The starting design was a nanobody of 112 residues, seated against strands and loops of a DUF1349 domain-containing protein through its three CDRs and part of its framework. All structures and binding effects described here were computed, not measured.

Target sequence: MDWYNEPAEWSETDDRLTVAVEGDTDFWRHTLHDFVADDAHFYHRDVSGDFTATVKLTGDYAAQYDQAGLMVREDETTWVKCGVELLDGVQQAGAVITRDASDWSVLPLAEDPDSVWIQVERIGSAVEVSYSLDGEAFMLLRQGYLSDAETLRVGPMAAAPQGEGFEVVFENFSVT

Starting binder sequence: EVQLVESGGGLVQAGGSLRLSCVASGISVSLLWPAWYRQPPGNERDWVATILGKKTAYADSVKGRFTVSRDNAKNTLYLQMNSLEPEDTATYYCWDFTRNIWGQGTLVTVSS

Folding the sequences together gives this model.
Amino acid sequence: MDWYNEPAEWSETDDRLTVAVEGDTDFWRHTLHDFVADDAHFYHRDVSGDFTATVKLTGDYAAQYDQAGLMVREDETTWVKCGVELLDGVQQAGAVITRDASDWSVLPLAEDPDSVWIQVERIGSAVEVSYSLDGEAFMLLRQGYLSDAETLRVGPMAAAPQGEGFEVVFENFSVT
Amino acid sequence: EVQLVESGGGLVQAGGSLRLSCVASGISVSLLWPAWYRQPPGNERDWVATILGKKTAYADSVKGRFTVSRDNAKNTLYLQMNSLEPEDTATYYCWDFTRNIWGQGTLVTVSS
């Protein structure tokens, strides 16, 4: 596992990654702002063929757009980020699929959950994003085309586009 | 409830400067991902500038002449427009990405 844009403070044990997410960081391309940011944190490894990636998220989200989840990435123009994002004090299940330009989906989560599980599945050229509030029942959020590349980078992702940063814990990150 | 109100438009000679303001009410400007758009007479709305955190971005036609900024204490977004050209004549709008909310607009007319 390697960092794209390594955070100044992080630690890892066998089943848990703790990240101090840096402020003023994002992944976004063009849509409605003609704005590109590619300086948020991505902890990744190469995965070939089809896969399912899953992680449990526990984030101390505080500012607008504070976010954490998973990324599947070919290059700077082709990626998906998905997970939890804070909008107006409400945690959202969200996904951004980027193919030259970003395409954003959000769904408000009821009852301000302590933790959320996020899952991204690669099926051929498509990705499928699901979330769970209990780690067992997964609800489909988004499906879309991403890339036909043989090998993609996969792993935990976090950003703090507007705030000064926050802490997130990723538990039991797995790829099967 | 949530409103964006622009001000500071007017008539100015080419080469002149104006500062536009967009005051947010019903919400903190720190919760917005705002942009300035403009609509020239008889034309479509065009993106002008945006700010997210400390990052800014500008349309090519205004780079080096316009500066977007935010003052959280005053709950206000600004657009500083320098070296104005007749082609900058438009109604300028403040807009929020998350809520897709527009202000009423403020007219800027640049005479030659």

Numbering runs sequentially along each chain, not by an antibody scheme. Binder W33, W47, T50, W95 and F97 gathered around the target loop from L32 to F35, with W33 also reaching target W28 and Y65. In CDR2, binder K55 formed salt bridges with target D24 and D39, while in CDR3 binder R99 paired with target D88. Each mutant was compared with its parent, the best design up to that point, and substitutions always refer to the binder.

With A57->L in CDR2, the binder was expected to bind far less tightly. The alanine had rested against target F35, but the leucine mutant could not be placed reliably on the target, so there were no new contacts to explain the loss. Alanine stayed.

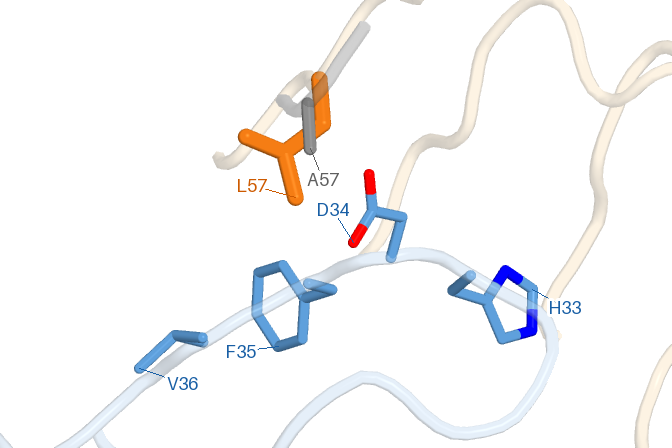
A57->L is shown beside target H33, D34, F35 and V36, with the old side chain gray, the new one orange and target residues blue. Dashes in these pictures mark polar contacts in a single prediction; only those that persist from model to model count as bonds in the text.

Once S28->T was made in CDR1, the binder was predicted to bind about as before. Neither small hydroxyl side chain kept a lasting contact with the target. A backbone hydrogen bond appeared between binder G53 and target Q162 without evident benefit, and the parent was retained.

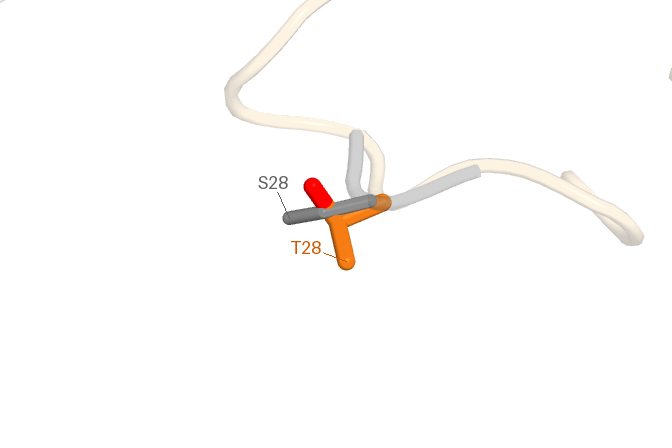
S28->T is shown with no target residue near enough to draw.

Computed binding strength for P34->T, also in CDR1, seemed lower than for the parent. Proline had only grazed target H33, and threonine made no stable contact, so the interface explained little. Proline restricts the backbone and may have helped position the neighboring binder W33. It was kept.

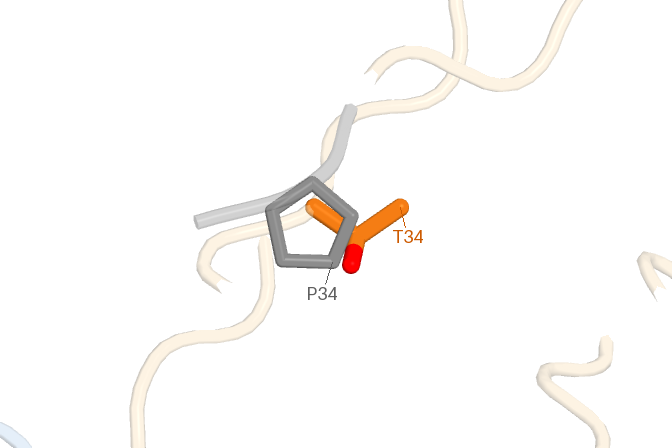
P34->T appears alone, with no target residue within drawing range.

When the CDR2 mutant L52->V was assessed, it was predicted to bind far less strongly than the parent. Leucine had nestled among target F35, Y65, P161 and Q162, whereas valine gave no dependable binding arrangement. Its shorter, beta-branched side chain may have lacked the necessary reach, and it was discarded.

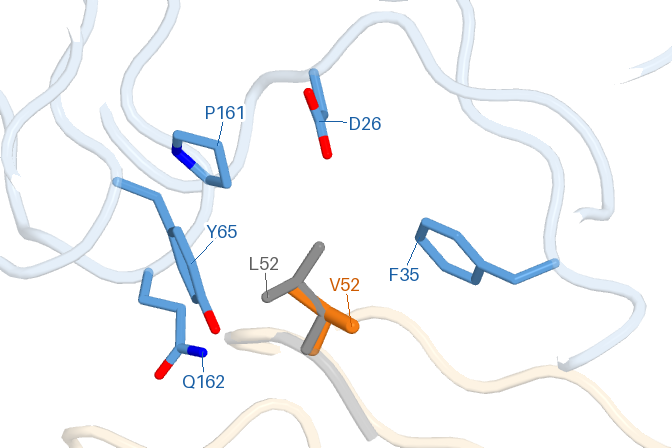
L52->V is shown among target D26, F35, Y65, P161 and Q162.

With K54->L in CDR2, the binder was expected to bind about as tightly. Both residues lay against target D24 and hydrogen-bonded to it through their backbone, which suggested that the lysine's charge mattered little here. The substitution was not carried forward.

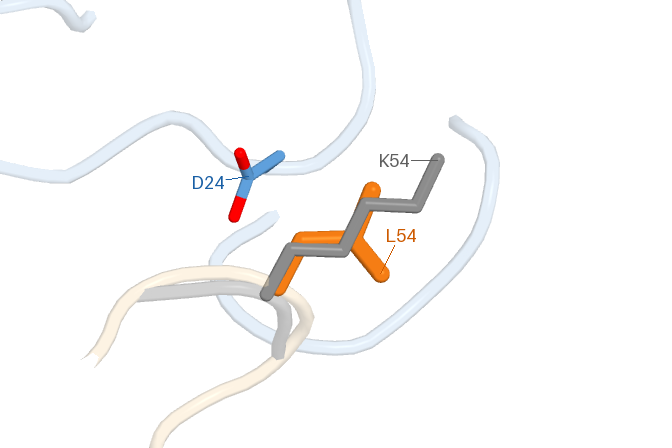
K54->L is shown next to target D24.

Once L32->P in CDR1 and L52->Y were introduced together, the modelled binder held the target far more loosely. In the parent, binder L32 had made a backbone hydrogen bond to target Q162, which binder L52 also touched. The mutant had no reliable placement. Proline might have distorted the loop, or tyrosine crowded its site, but the effects could not be separated. Both were dropped.

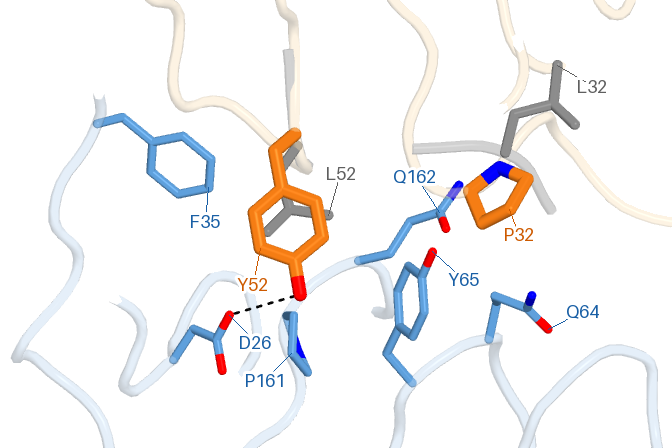
L32->P and L52->Y are shown with target residues including F35, Y65, P161 and Q162.

Predicted binding strength for L31->M in CDR1 combined with L52->Q seemed higher than for the parent. Methionine preserved leucine's contact and backbone hydrogen bond with target Q64. Glutamine stayed against target P161 and Q162 but left F35 and Y65. Elsewhere, binder W33 gained a backbone hydrogen bond to target H33, binder W47 lost its bond to that residue, and binder K55 left target A37.

A flexible amide may have suited this partly polar patch, although neither substitution was tested alone. The double mutant became the parent.

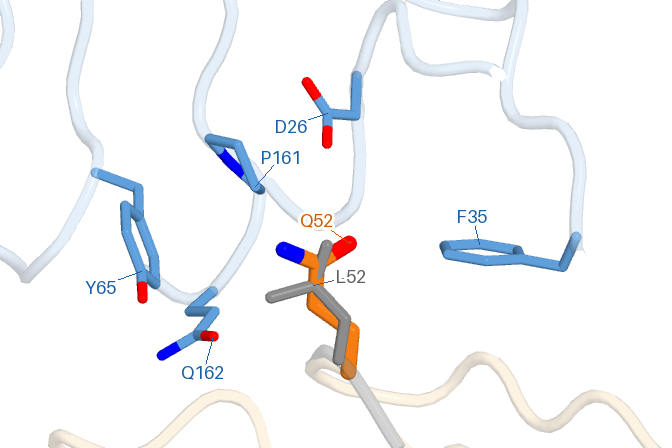
L52->Q is shown among target D26, F35, Y65, P161 and Q162.

Assessed together, A35->T in CDR1 and R99->D in CDR3 gave far weaker computed binding. Alanine had scarcely reached target H33, and threonine hydrogen-bonded to it. Aspartate, however, replaced the salt bridge to target D88 with a close approach of negative charges. Backbone hydrogen bonds from binder S30 to target Q162 and binder W33 to target H33 also disappeared. Repulsion was a plausible cause, though not an isolated one, and the pair was rejected.

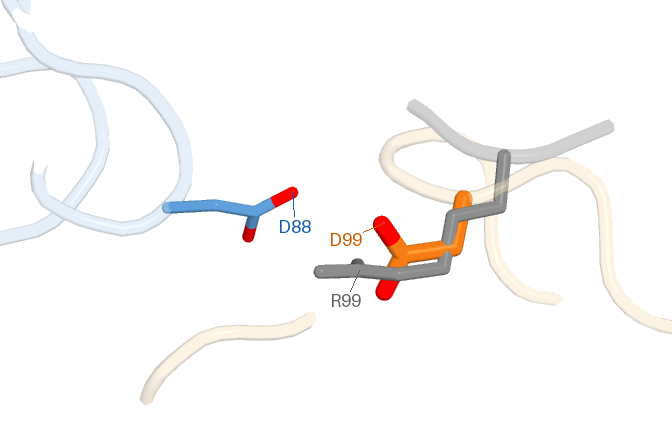
R99->D is shown facing target D88.

With P34->T, now made in the new parent, the binder was expected to bind far less tightly. Both residues merely brushed target H33. Binder W47 and T50 gained hydrogen bonds to that histidine's backbone, while binder W33 lost its own bond to the histidine. The rearrangement hinted that proline acted through loop shape, and it again stayed.

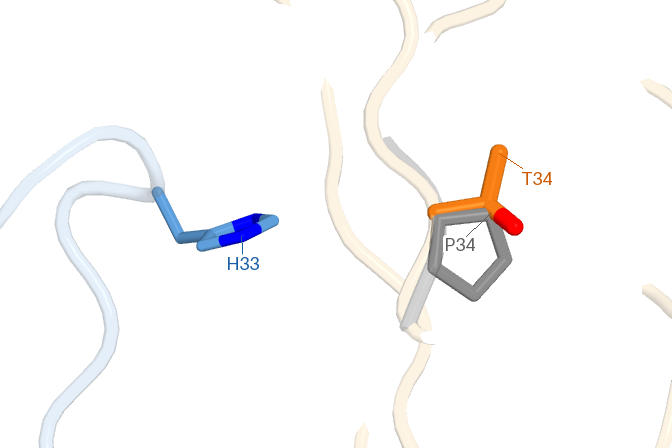
P34->T is shown near target H33.

Once P34->R was made, the binder was predicted to hold the target far more loosely. Proline's faint contact with target H33 gave way to a complex that could not be modelled with confidence. Arginine, like threonine, lacks the ring that may have braced CDR1. The parent was unchanged.

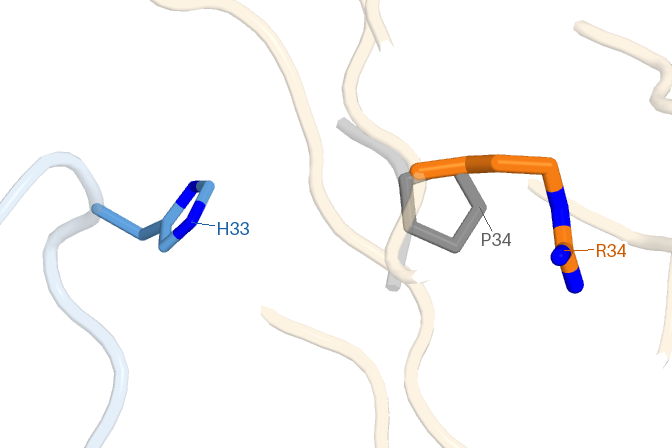
P34->R is shown near target H33.

Modelled binding strength for T98->Y in CDR3 seemed higher than for the parent. Threonine had hydrogen-bonded to target Y65, whereas tyrosine lay against target L87, D88 and W104. Its broad ring probably covered nonpolar surface that threonine could not reach. In addition, binder Q52 gained a hydrogen bond to target D26 and contact with F35, and binder F97 met target Y65. This mutant became the parent.

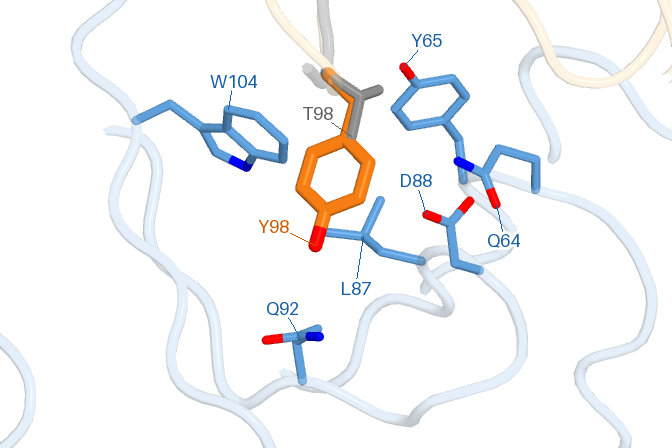
T98->Y is shown with target residues including Y65, L87, D88 and W104.

When R99->Y was assessed, it was predicted to bind about as strongly as the parent. Tyrosine traded the salt bridge with target D88 for a hydrogen bond and close packing, while binder Y98 lost touch with that aspartate. A neutral donor could apparently stand in for the positive charge, but arginine was retained.

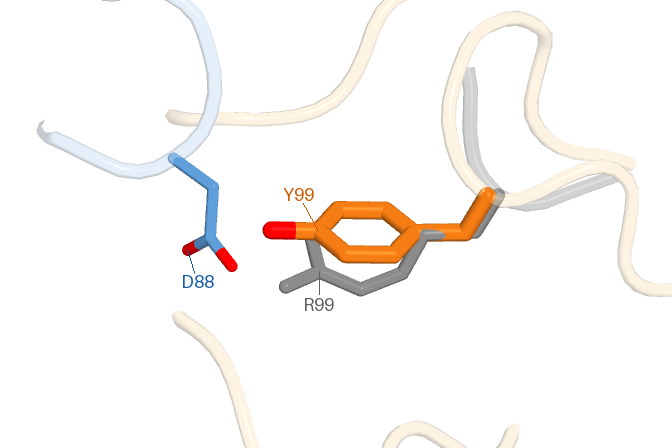
R99->Y is shown facing target D88.

With F97->Y and Y98->D together in CDR3, the binder was expected to bind far less tightly. Tyrosine at 97 kept target L32 and W104 but lost W28, H33 and Y65. Aspartate at 98 left target L87, D88 and W104 to hydrogen-bond with Q64 and Y65. Binder W33 also came away from target W28 and H33. New polar contacts seemingly could not repay the lost aromatic packing, though either substitution might have been responsible. Neither was kept.

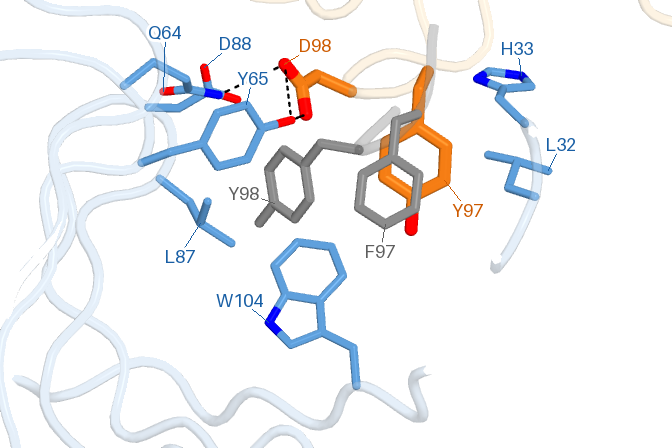
F97->Y and Y98->D are shown with target residues including L32, H33, Q64, Y65 and W104.

Once F97->W was introduced, the modelled binder held the target far more loosely. Tryptophan retained phenylalanine's contacts with target W28, L32, H33 and W104 but missed Y65, and binder W33 lost both its packing and its hydrogen bond with target H33. The larger ring may have disturbed its neighbors, so that contacts gained elsewhere did not compensate. Phenylalanine stayed.

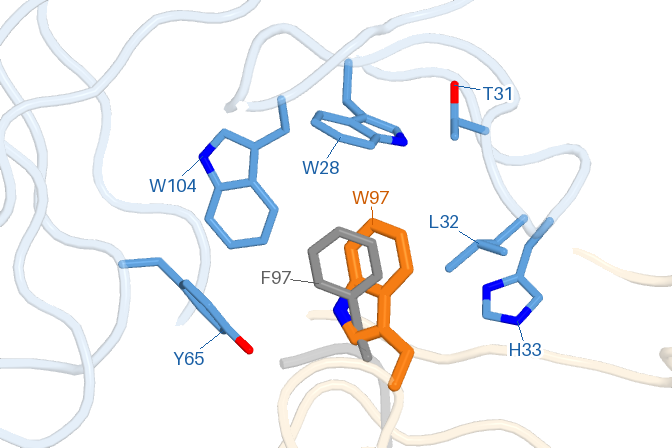
F97->W is shown among target W28, T31, L32, H33, Y65 and W104.

Computed binding strength for F97->I seemed far lower than for the parent. Isoleucine still touched target W28, H33 and W104, but no longer L32 or Y65. Hydrophobicity alone appeared insufficient in a pocket that seemed matched to a flat phenyl ring, and the mutant was set aside.

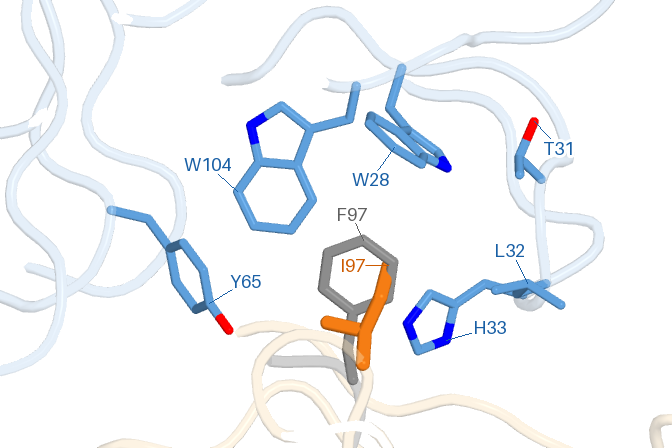
F97->I is shown among target W28, T31, L32, H33, Y65 and W104.

Assessed on its own, Y98->D was predicted to bind far less strongly than the parent. Aspartate hydrogen-bonded to target Q64 and Y65, but gave up the ring's contacts with L87, D88 and W104 and placed a negative charge near D88. Lost packing and repulsion probably both contributed. Tyrosine remained.

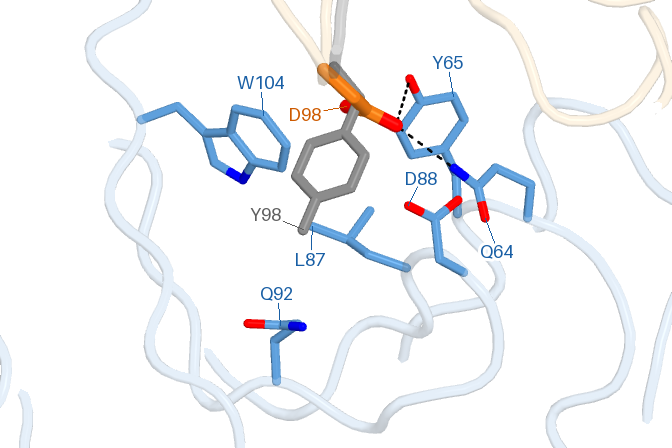
Y98->D is shown with target residues including Q64, Y65, L87, D88 and W104.

With A57->Y, the binder was expected to bind more tightly. Tyrosine, like alanine, rested on target F35. Binder W47 now joined it there and binder K55 settled against target D24, while binder Q52 withdrew from target F35 and Q162 and binder S30 lost its backbone hydrogen bond to Q162. Since leucine had fared badly here, albeit in an earlier parent, ring-to-ring contact was a likelier explanation than bulk alone. The substitution was carried forward.

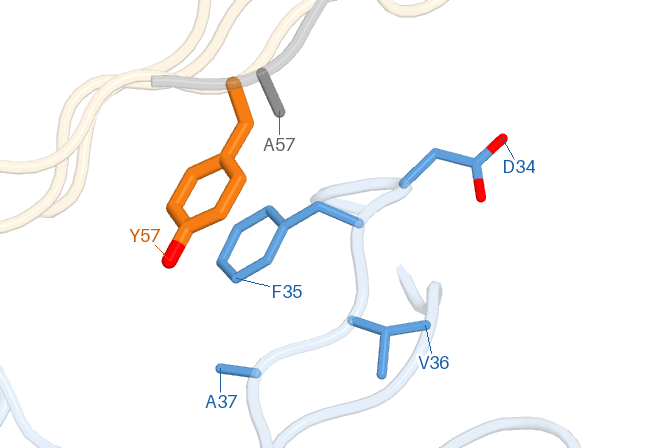
A57->Y is shown beside target D34, F35, V36 and A37.

Once W33->S was made in CDR1, the binder was predicted to hold the target far more loosely. Tryptophan had spanned target W28, H33, F35 and Y65. Of these, serine kept only Y65, hydrogen-bonding to it and to target Q162. Such bonds apparently could not replace a large ring set among aromatic residues, and tryptophan was kept.

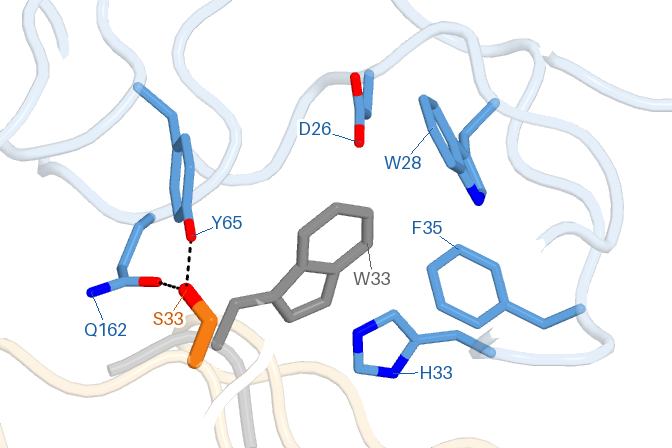
W33->S is shown among target D26, W28, H33, F35, Y65 and Q162.

The best design overall carried L31->M, L52->Q, A57->Y and T98->Y. It had a confidently modelled interface and was predicted to bind far more strongly than the starting design.

Final binder sequence: EVQLVESGGGLVQAGGSLRLSCVASGISVSMLWPAWYRQPPGNERDWVATIQGKKTYYADSVKGRFTVSRDNAKNTLYLQMNSLEPEDTATYYCWDFYRNIWGQGTLVTVSS

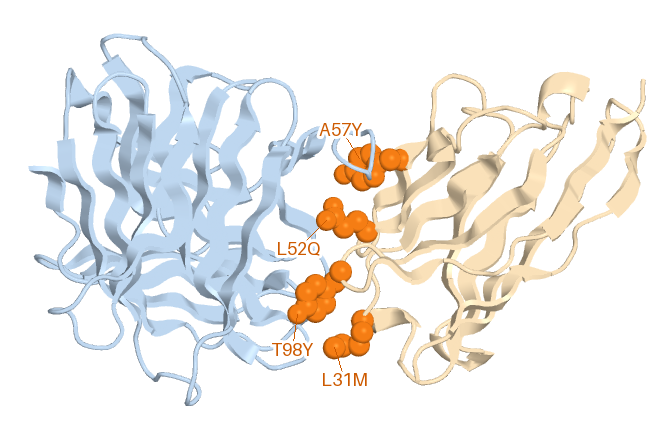
The whole final complex is shown with the target pale blue, the binder pale orange and the side chains that differ from the start as orange spheres.

For this target, the predictions favored an aromatic binding face. At its center were binder W33 and F97, set against target W28 and the L32 to F35 loop and supported by binder Y37, W47, T50 and W95. Tyrosine was preferred at binder position 57, against target F35, and at 98, against target L87 and W104. Around this core, the favored binder had glutamine at 52 near target D26 and P161 (tested only together with methionine at 31), arginine or tyrosine at 99 to engage target D88, and proline at 34, probably for loop shape. Binder positions 28 and 54 tolerated the substitutions tried.

The predictions argued against shrinking binder W33 to serine, replacing P34, putting a larger or branched side chain at 97, or using valine at 52 or leucine at 57. They also disfavored acidic residues near target D88, and new hydrogen bonds gained at the cost of aromatic packing.